# Nanobody variants against a bacterial SnoaL-like domain protein

The target was a bacterial SnoaL-like domain protein, possibly one domain of a longer chain.

Target sequence: MNDSDRKQIETLYGRMYKALIEKDSAVLDEVYADNFVLVHMTGLHQSKPVYIRAIMDGTLNYYKAEVQQLDCQVKDSEATFVGRSRVEAAVFGGGRHTWPLQLSFRLRKENGEWKFVHAEASTY

Starting nanobody (VHH): EVQLVESGGGLVQPGGSLTLSCAASGFTSSFNMMAWYRQAPGKKRELVAYINAAGRTYYMDSVKGRFTISRDNAKNSVYLQMNSLRAEDTAVYYCAKFVIIYVGGDSSGRYYWGQGTLVTVSS

The two are predicted to dock like this:
């Protein structure tokens, strides 16, 4: 059971980056819970609708993501997941860079589907 | 009026050391990430190092072990200690501060930049 959940969450992480790169707001709306918050490494907190809008309007741009390391722990209907990827992005007018980007997630299973509830960005 | 003022640049021989300083004034936000960027002639501006509000740091690979970023919250200042300098470290170094901006109930962010300080590493 935990192996199935871990694979689902790893797939969700990959779907998230694909949607970020392609600016696919429908998929982003699906992978994030309604109460989702992203904490940028700058300390900026963005709610789900603010974060998606920033992606769609070009404030946040993602070009490439290469997965390096994944760590997932599932307990009942909740999980923590750490994804470490090399991510090429241009955010807040700071220019295009490849970051060793760590996203530390909390997830909850809602109606049989895993969703990201909280993410904190840092470097590894 | 917000302001970032860099100092400490200059001419230094290979293997030498310099300390860059950046003083921030006029900012009202308690959230900050401060960073050093550099731009060598004919190249794009690149991130060298940052330090966030929690004191966590990042360094680009080519400067790891040689450069140290630090900050003094009481002086609203950030520093870059540069040791074992090489010719390829020659660049204009810019201090940057990320500021959270609240507009219409939403939050966003913006980088503010200093004017830069020149570091030349030459025999």
């Amino acid at each position: 059971m935990n192996d199935s959940d871990r694979k689902q969450i790893e797939t969700l992480y990959g779907r998230m980056y694909k949607a970020l790169i392609e600016k696919d707001s429908a998929v982003l709306d699906e992978v994030y819970a309604d109460n989702f918050v992203l904490v940028h490494m700058t300390g900026l907190h963005q709610s789900k609708p603010v974060y998606i809008r920033a992606i769609m309007d070009g404030t946040l741009n993602y070009y490439k993501a290469e997965v390096q390391q994944l760590d997932c722990q599932v307990k009942d209907s909740e999980a923590t997941f750490v994804g470490r990827s090399r991510v090429e992005a241009a955010v807040f007018g700071g220019g295009r860079h490849t970051w060793p980007l760590q996203l530390s997630f909390r997830l909850r299973k809602e109606n049989g589907e895993w969703k990201f509830v909280h993410a904190e960005a840092s470097t590894y | 009026e917000v302001q970032l003022v860099e100092s400490g640049g200059g001419l230094v021989q290979p293997g030498g050391s310099l300390t860059l300083s950046c003083a921030a004034s006029g900012f009202t936000s308690s959230f900050n990430m401060m960073a050093w960027y550099r731009q060598a002639p004919g190249k794009k501006r690149e991130l060298v190092a940052y330090i966030n509000a929690a004191g966590r740091t990042y360094y680009m690979d080519s400067v790891k072990g040689r450069f140290t970023i630090s900050r003094d919250n009481a002086k609203n200042s950030v520093y870059l200690q540069m040791n074992s300098l090489r010719a390829e470290d020659t660049a204009v170094y810019y201090c940057a501060k990320f500021v959270i901006i609240y507009v219409g109930g939403d939050s966003s962010g913006r980088y503010y930049w200093g004017q830069g300080t020149l570091v030349t590493v030459s025999s």

The site included the target's loop residues Met41 and Thr42, the strand from Gly43 to Gln46, and a helix bearing Val50 and Arg53. It extended over the loop from Phe92 to Gly94 and strands carrying His97, Trp99, Pro100 and Thr123.

All structures and binding outcomes here were computed, and none came from an assay. Each design was made from the best one so far, called the working design. Residues were numbered sequentially along each chain, without an antibody scheme.

## I100V

Binder Ile100, in CDR3, rested against target Leu44, and the edit shortened it by a methyl group. As a result of I100V, predicted affinity decreased, and isoleucine stayed. The variant could not be placed reliably on the target, but valine may have been too short to cover the leucine well.

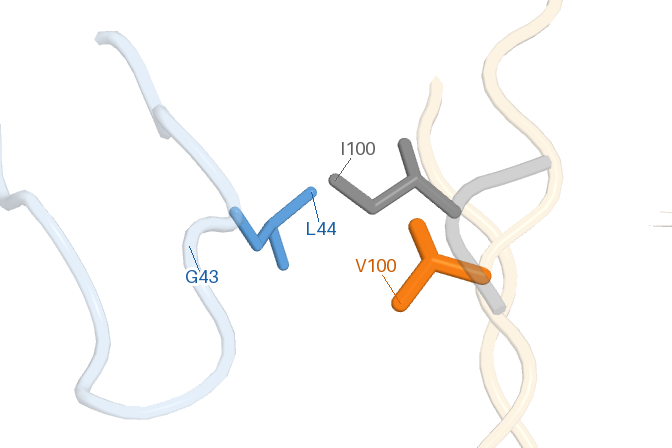
I100V beside target Gly43 and Leu44, with the old side chain in gray, the new one in orange and target residues in blue. Only one of the repeated predictions is pictured each time, with dashes for its possible hydrogen bonds; the description keeps to bonds found in a majority of the models.

## D106E and Y111R

In the binder's CDR3, Asp106 formed a salt bridge with target Arg53, and Tyr111 lay against target Gly94. The D106E/Y111R mutant had diminished predicted binding and was set aside. Its position on the target was uncertain. Glutamate kept the charge but changed its reach, while arginine removed a flat ring, so either edit could have been responsible.

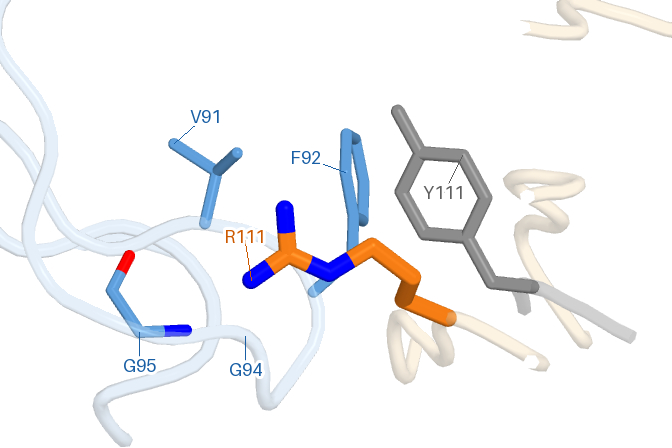
Y111R with target Val91, Phe92, Gly94 and Gly95.

## Y111N

Binder Tyr111, the ring against target Gly94, became a small, polar asparagine. When the Y111N variant was compared with the working design, its predicted binding was judged worse, and tyrosine stayed. No dependable complex emerged. Glycine leaves its backbone open to an aromatic ring, and asparagine probably covered that surface less well.

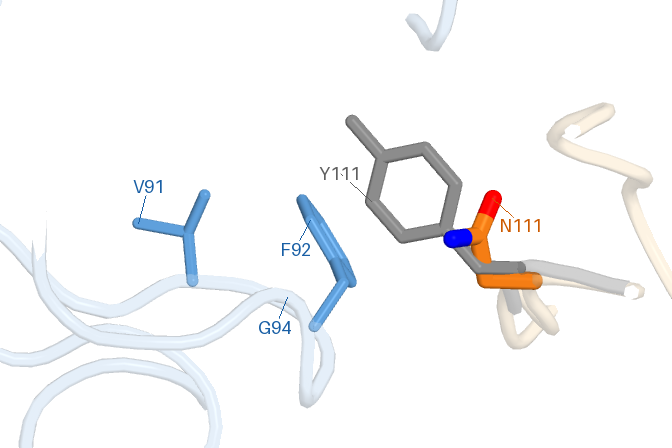
Y111N laid onto the earlier design's pose, near target Val91, Phe92 and Gly94.

## F98L and V103I

In the binder's CDR3, Phe98 nestled against target Thr42, Leu44 and Phe92, whereas Val103 had no consistent partner. Next to the working design, the F98L/V103I variant was predicted to bind worse and was dropped. Its contacts could not be assigned. Losing the ring from a largely hydrophobic cluster seemed the likelier cause, although neither edit was tried alone.

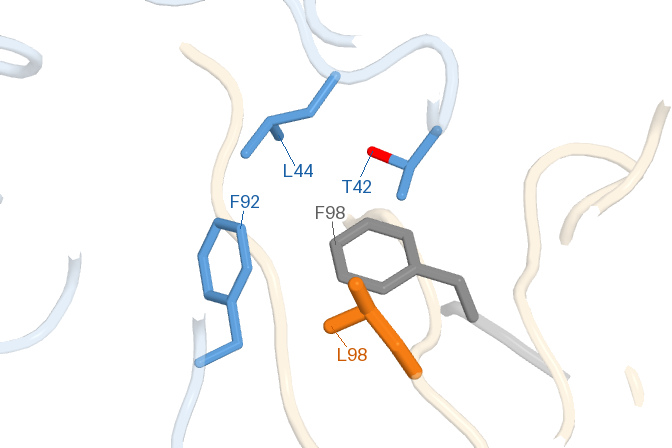
F98L with target Thr42, Leu44 and Phe92.

## F98L and I100Y

This design shrank binder Phe98, which touched target Thr42, Leu44 and Phe92, and enlarged binder Ile100, which shared that leucine. Introduced together, F98L and I100Y compromised the modelled affinity, and neither was kept. The binding geometry was unresolved. A ring at position 100 apparently did not make up for the one removed at 98, and may have added crowding of its own.

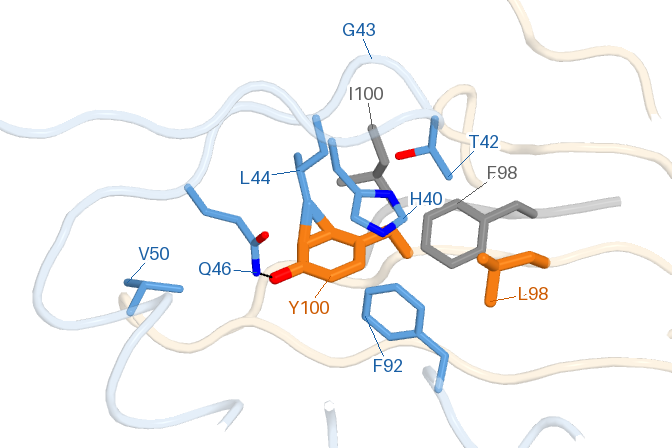
I100Y and F98L among target residues including Thr42, Gly43, Leu44 and Phe92.

## M33F

Binder Met33, in CDR1, leaned on target Thr42 and was replaced by phenylalanine. As a result of M33F, predicted affinity increased greatly, and this became the working design.

Phe33 reached target Met41 as well as Thr42. Binder Tyr58, in CDR2, also gained a hydrogen bond to target His97 and packing against both His97 and Trp99. The broad, rigid ring probably fitted the target loop better than flexible methionine, and may have helped seat CDR2.

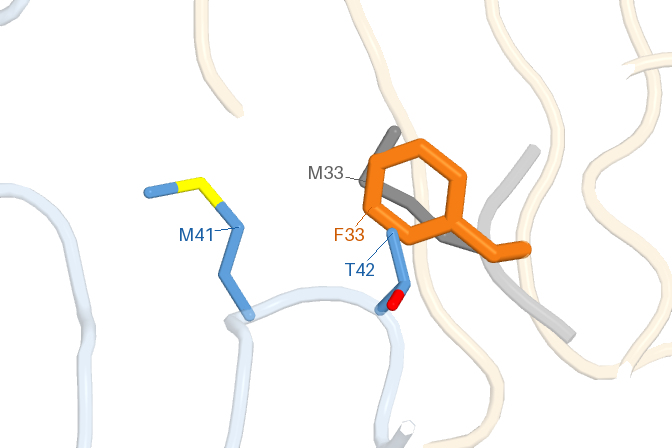
M33F with target Met41 and Thr42.

## S108I

Binder Ser108, in CDR3, only grazed target Leu44. In the S108I mutant, computed binding was sharply diminished, so serine stayed. No trustworthy placement was found. Although a nearby leucine might seem to invite a hydrophobic partner, isoleucine may have been too bulky here, or the loop may have needed the hydroxyl.

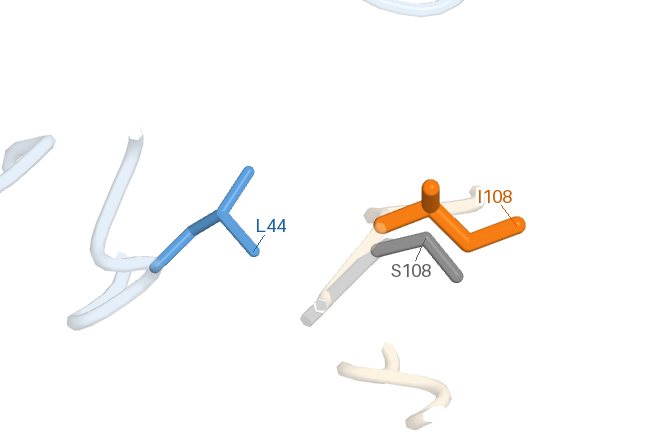
S108I with target Leu44.

## D106Y

In the working design with Phe33, binder Asp106 made only glancing contact with target Ser47 and Val50. The D106Y variant was weighed against that design, and its predicted binding was judged far worse. Aspartate was retained. The variant had no reliable pose, and such light contacts did not explain the large loss. Tyrosine may have been too big, and it lacked the charge that had earlier paired with target Arg53.

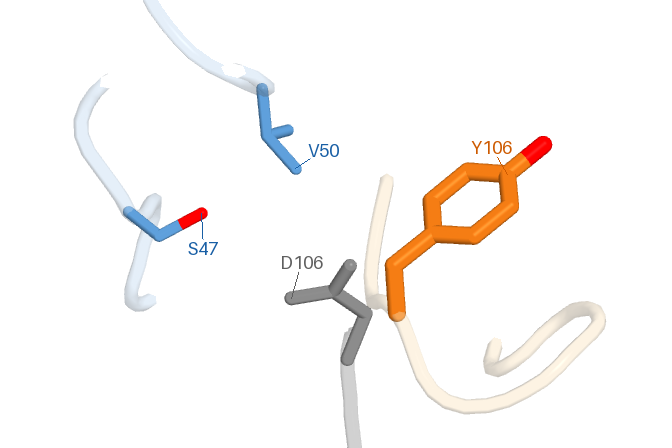
D106Y with target Ser47 and Val50.

## F98T and I100T

Threonine replaced both binder Phe98, which contacted target Thr42, Leu44 and Phe92, and binder Ile100, which lay over target Gly43 and Leu44. Next to the working design, the F98T/I100T variant was expected to bind far worse and was discarded. Its new contacts were uncertain. Two small polar residues probably left the hydrophobic patch poorly covered, though their separate costs were unknown.

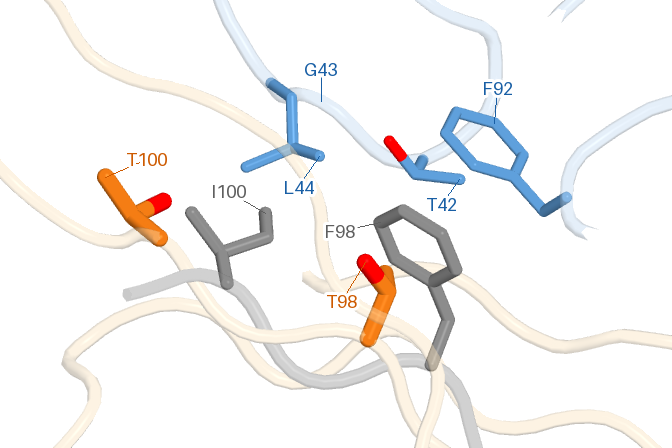
F98T and I100T with target Thr42, Gly43, Leu44 and Phe92.

## N52T and S107P

Binder Asn52, in CDR2, brushed target Met41, while binder Ser107, in CDR3, hydrogen-bonded to the backbone of target His45. Introduced into the binder, N52T and S107P gave improved predicted affinity, and both joined M33F in the working design.

Thr52 still only skimmed target Met41. Pro107 sat against target Val50 and made a hydrogen bond through its own backbone to target Gln46. Binder Phe31 gained packing on target Thr42 and Gly43, as did binder Asp106 on target Val50. Meanwhile, binder Tyr50 lost its packing on target Trp99, and binder Tyr58 lost its contacts with target His97. Proline may have stiffened CDR3 in a suitable shape, but this design alone could not apportion the gain.

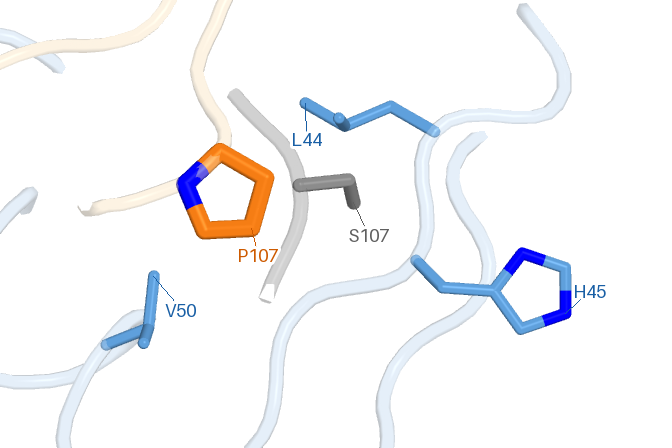
S107P with target Leu44, His45 and Val50.

## Y50Q and I100W

Binder Tyr50, in CDR2, lay against target Met41 and Thr123 and hydrogen-bonded to the latter, while binder Ile100 touched target Leu44. As a result of Y50Q and I100W, predicted affinity fell steeply, and both were dropped. The complex could not be modelled with confidence. Tryptophan may have overfilled the space beside the leucine, in keeping with the losses in other designs that replaced Ile100, but glutamine could also have contributed.

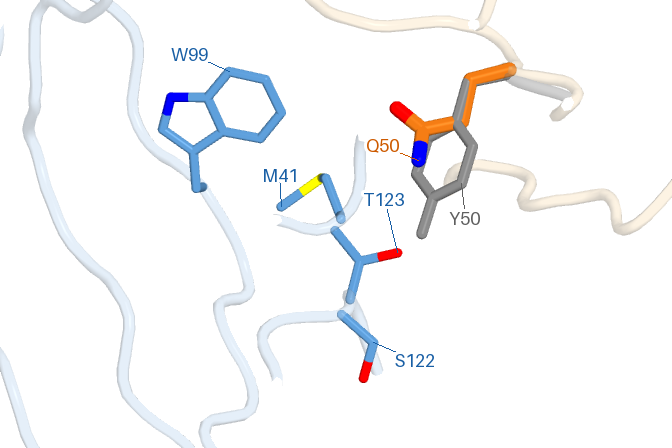
Y50Q laid onto the earlier design's pose, near target Met41, Trp99, Ser122 and Thr123.

## F31S and S108T

Binder Phe31, in CDR1, covered target Thr42 and Gly43, and binder Ser108 lightly touched target Leu44, Gln46, Thr59 and Phe92. The F31S/S108T mutant showed enhanced predicted binding and became the working design.

Ser31 kept only a faint contact with target Thr42, and Thr108 brushed the same residues as serine had, so the contacts did not explain the gain. Unlike isoleucine, threonine at 108 kept the hydroxyl and added little bulk, which may be why it was accommodated. Neither edit could be credited alone.

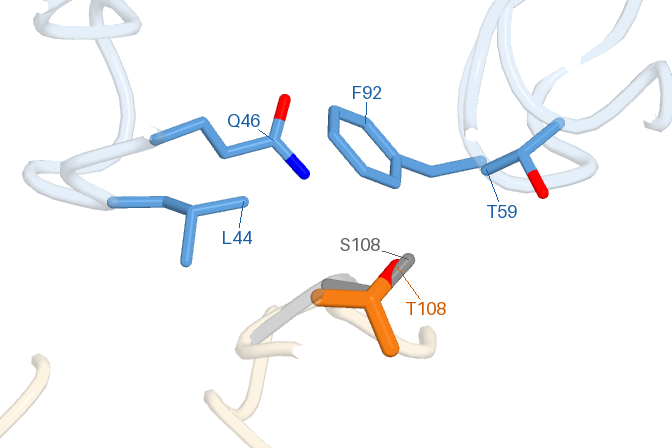
S108T with target Leu44, Gln46, Thr59 and Phe92.

## P107S

Binder Pro107, which rested on target Val50 and bonded through its backbone to target Gln46, reverted to serine. When the P107S variant was set against the working design, its predicted binding was judged far worse, and proline stayed.

Serine recovered the hydrogen bond to the backbone of target His45. However, the salt bridge between binder Asp106 and target Arg53, present in the working design, was lost. This single edit suggested that proline both supplied a nonpolar contact and held the neighbouring aspartate in position.

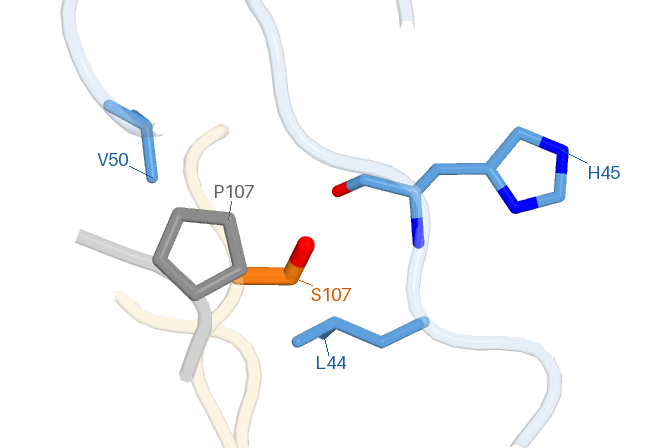
P107S with target Leu44, His45 and Val50.

## Y58F and P107S

Binder Tyr58 hydrogen-bonded to target His97 and packed against target His97, Pro100 and Thr123. Its hydroxyl was removed, and serine again replaced binder Pro107, the partner of target Gln46 and Val50. Next to the working design, this variant was predicted to bind far worse and was not kept.

Phe58 retained only target Thr123, Ser107 bonded to the backbone of target His45, and binder Ile100 gained contact with target Gly43. The hydroxyl may have anchored the ring at 58, but P107S alone had already caused a large loss, so the cost of Y58F remained unclear.

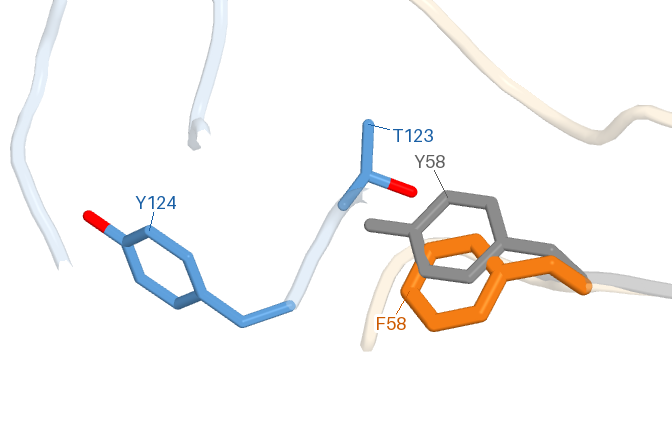
Y58F near target Thr123 and Tyr124, with the old binder laid onto the new pose.

## Y50T

Binder Tyr50 by now contacted target Met41, Trp99 and Thr123, with a hydrogen bond to Thr123. Introduced into the binder, Y50T improved the predicted affinity and was carried forward.

Thr50 only just reached target Trp99, while binder Ser31 gained a hydrogen bond to the backbone of target Thr42. The local contacts did not account for the improvement. Removing the large ring may have let the binder settle more comfortably. Any similar benefit from Y50Q could have been masked by the accompanying I100W.

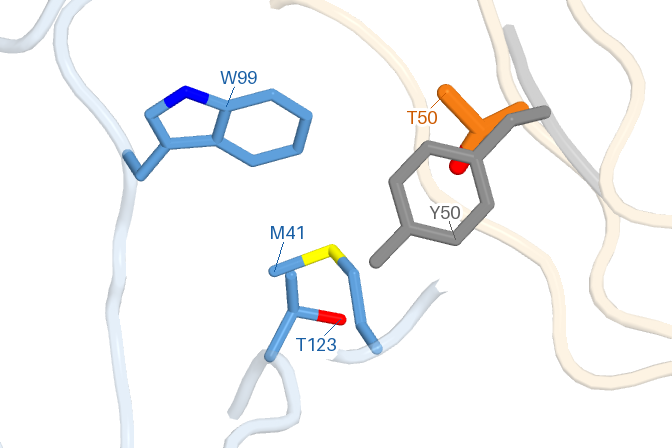
Y50T with target Met41, Trp99 and Thr123.

## F31S, M33F, Y50T, N52T, S107P and S108T together

The best design overall carried these six edits and was predicted to bind far better than the starting nanobody.

Final sequence: EVQLVESGGGLVQPGGSLTLSCAASGFTSSSNFMAWYRQAPGKKRELVATITAAGRTYYMDSVKGRFTISRDNAKNSVYLQMNSLRAEDTAVYYCAKFVIIYVGGDPTGRYYWGQGTLVTVSS

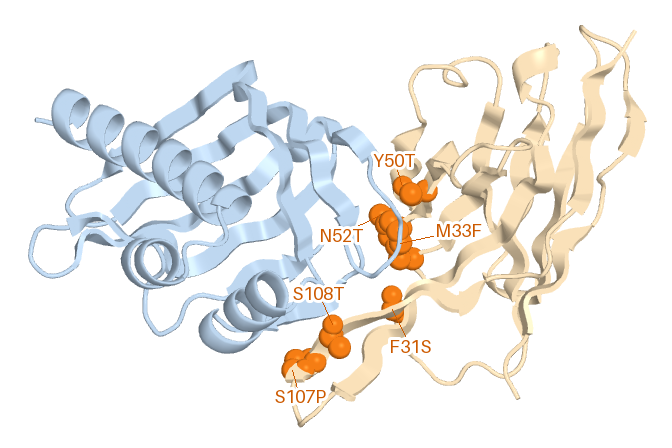
The whole final complex, with the target in pale blue, the binder in pale orange and side chains that differ from the start as orange spheres.

The predictions favored hydrophobic cover for the target's Met41 to Leu44 stretch and Phe92. On the binder, that meant an aromatic ring at 33, most likely another at 98, and isoleucine at 100. Against the target's Val50 and Arg53, they favored a rigid proline at binder position 107 beside a short, acidic Asp106.

Around these contacts, binder Tyr111 covered target Phe92 and Gly94, and binder Tyr58 spanned target His97, Trp99, Pro100 and Thr123. The binder's unedited framework also took part, with Tyr37 hydrogen-bonding to the backbone of target Gly94 and Leu47 lying against target His97 and Trp99. Threonine was preferred to tyrosine at binder position 50, and small hydroxyl-bearing residues suited 31, 52 and 108, though those three were introduced only in pairs of edits.

The predictions argued against bulky replacements at binder positions 106 and 108, serine at 107, and loss of the ring at 111. They also disfavored every design that replaced Phe98 or made the side chain at 100 smaller or larger than isoleucine.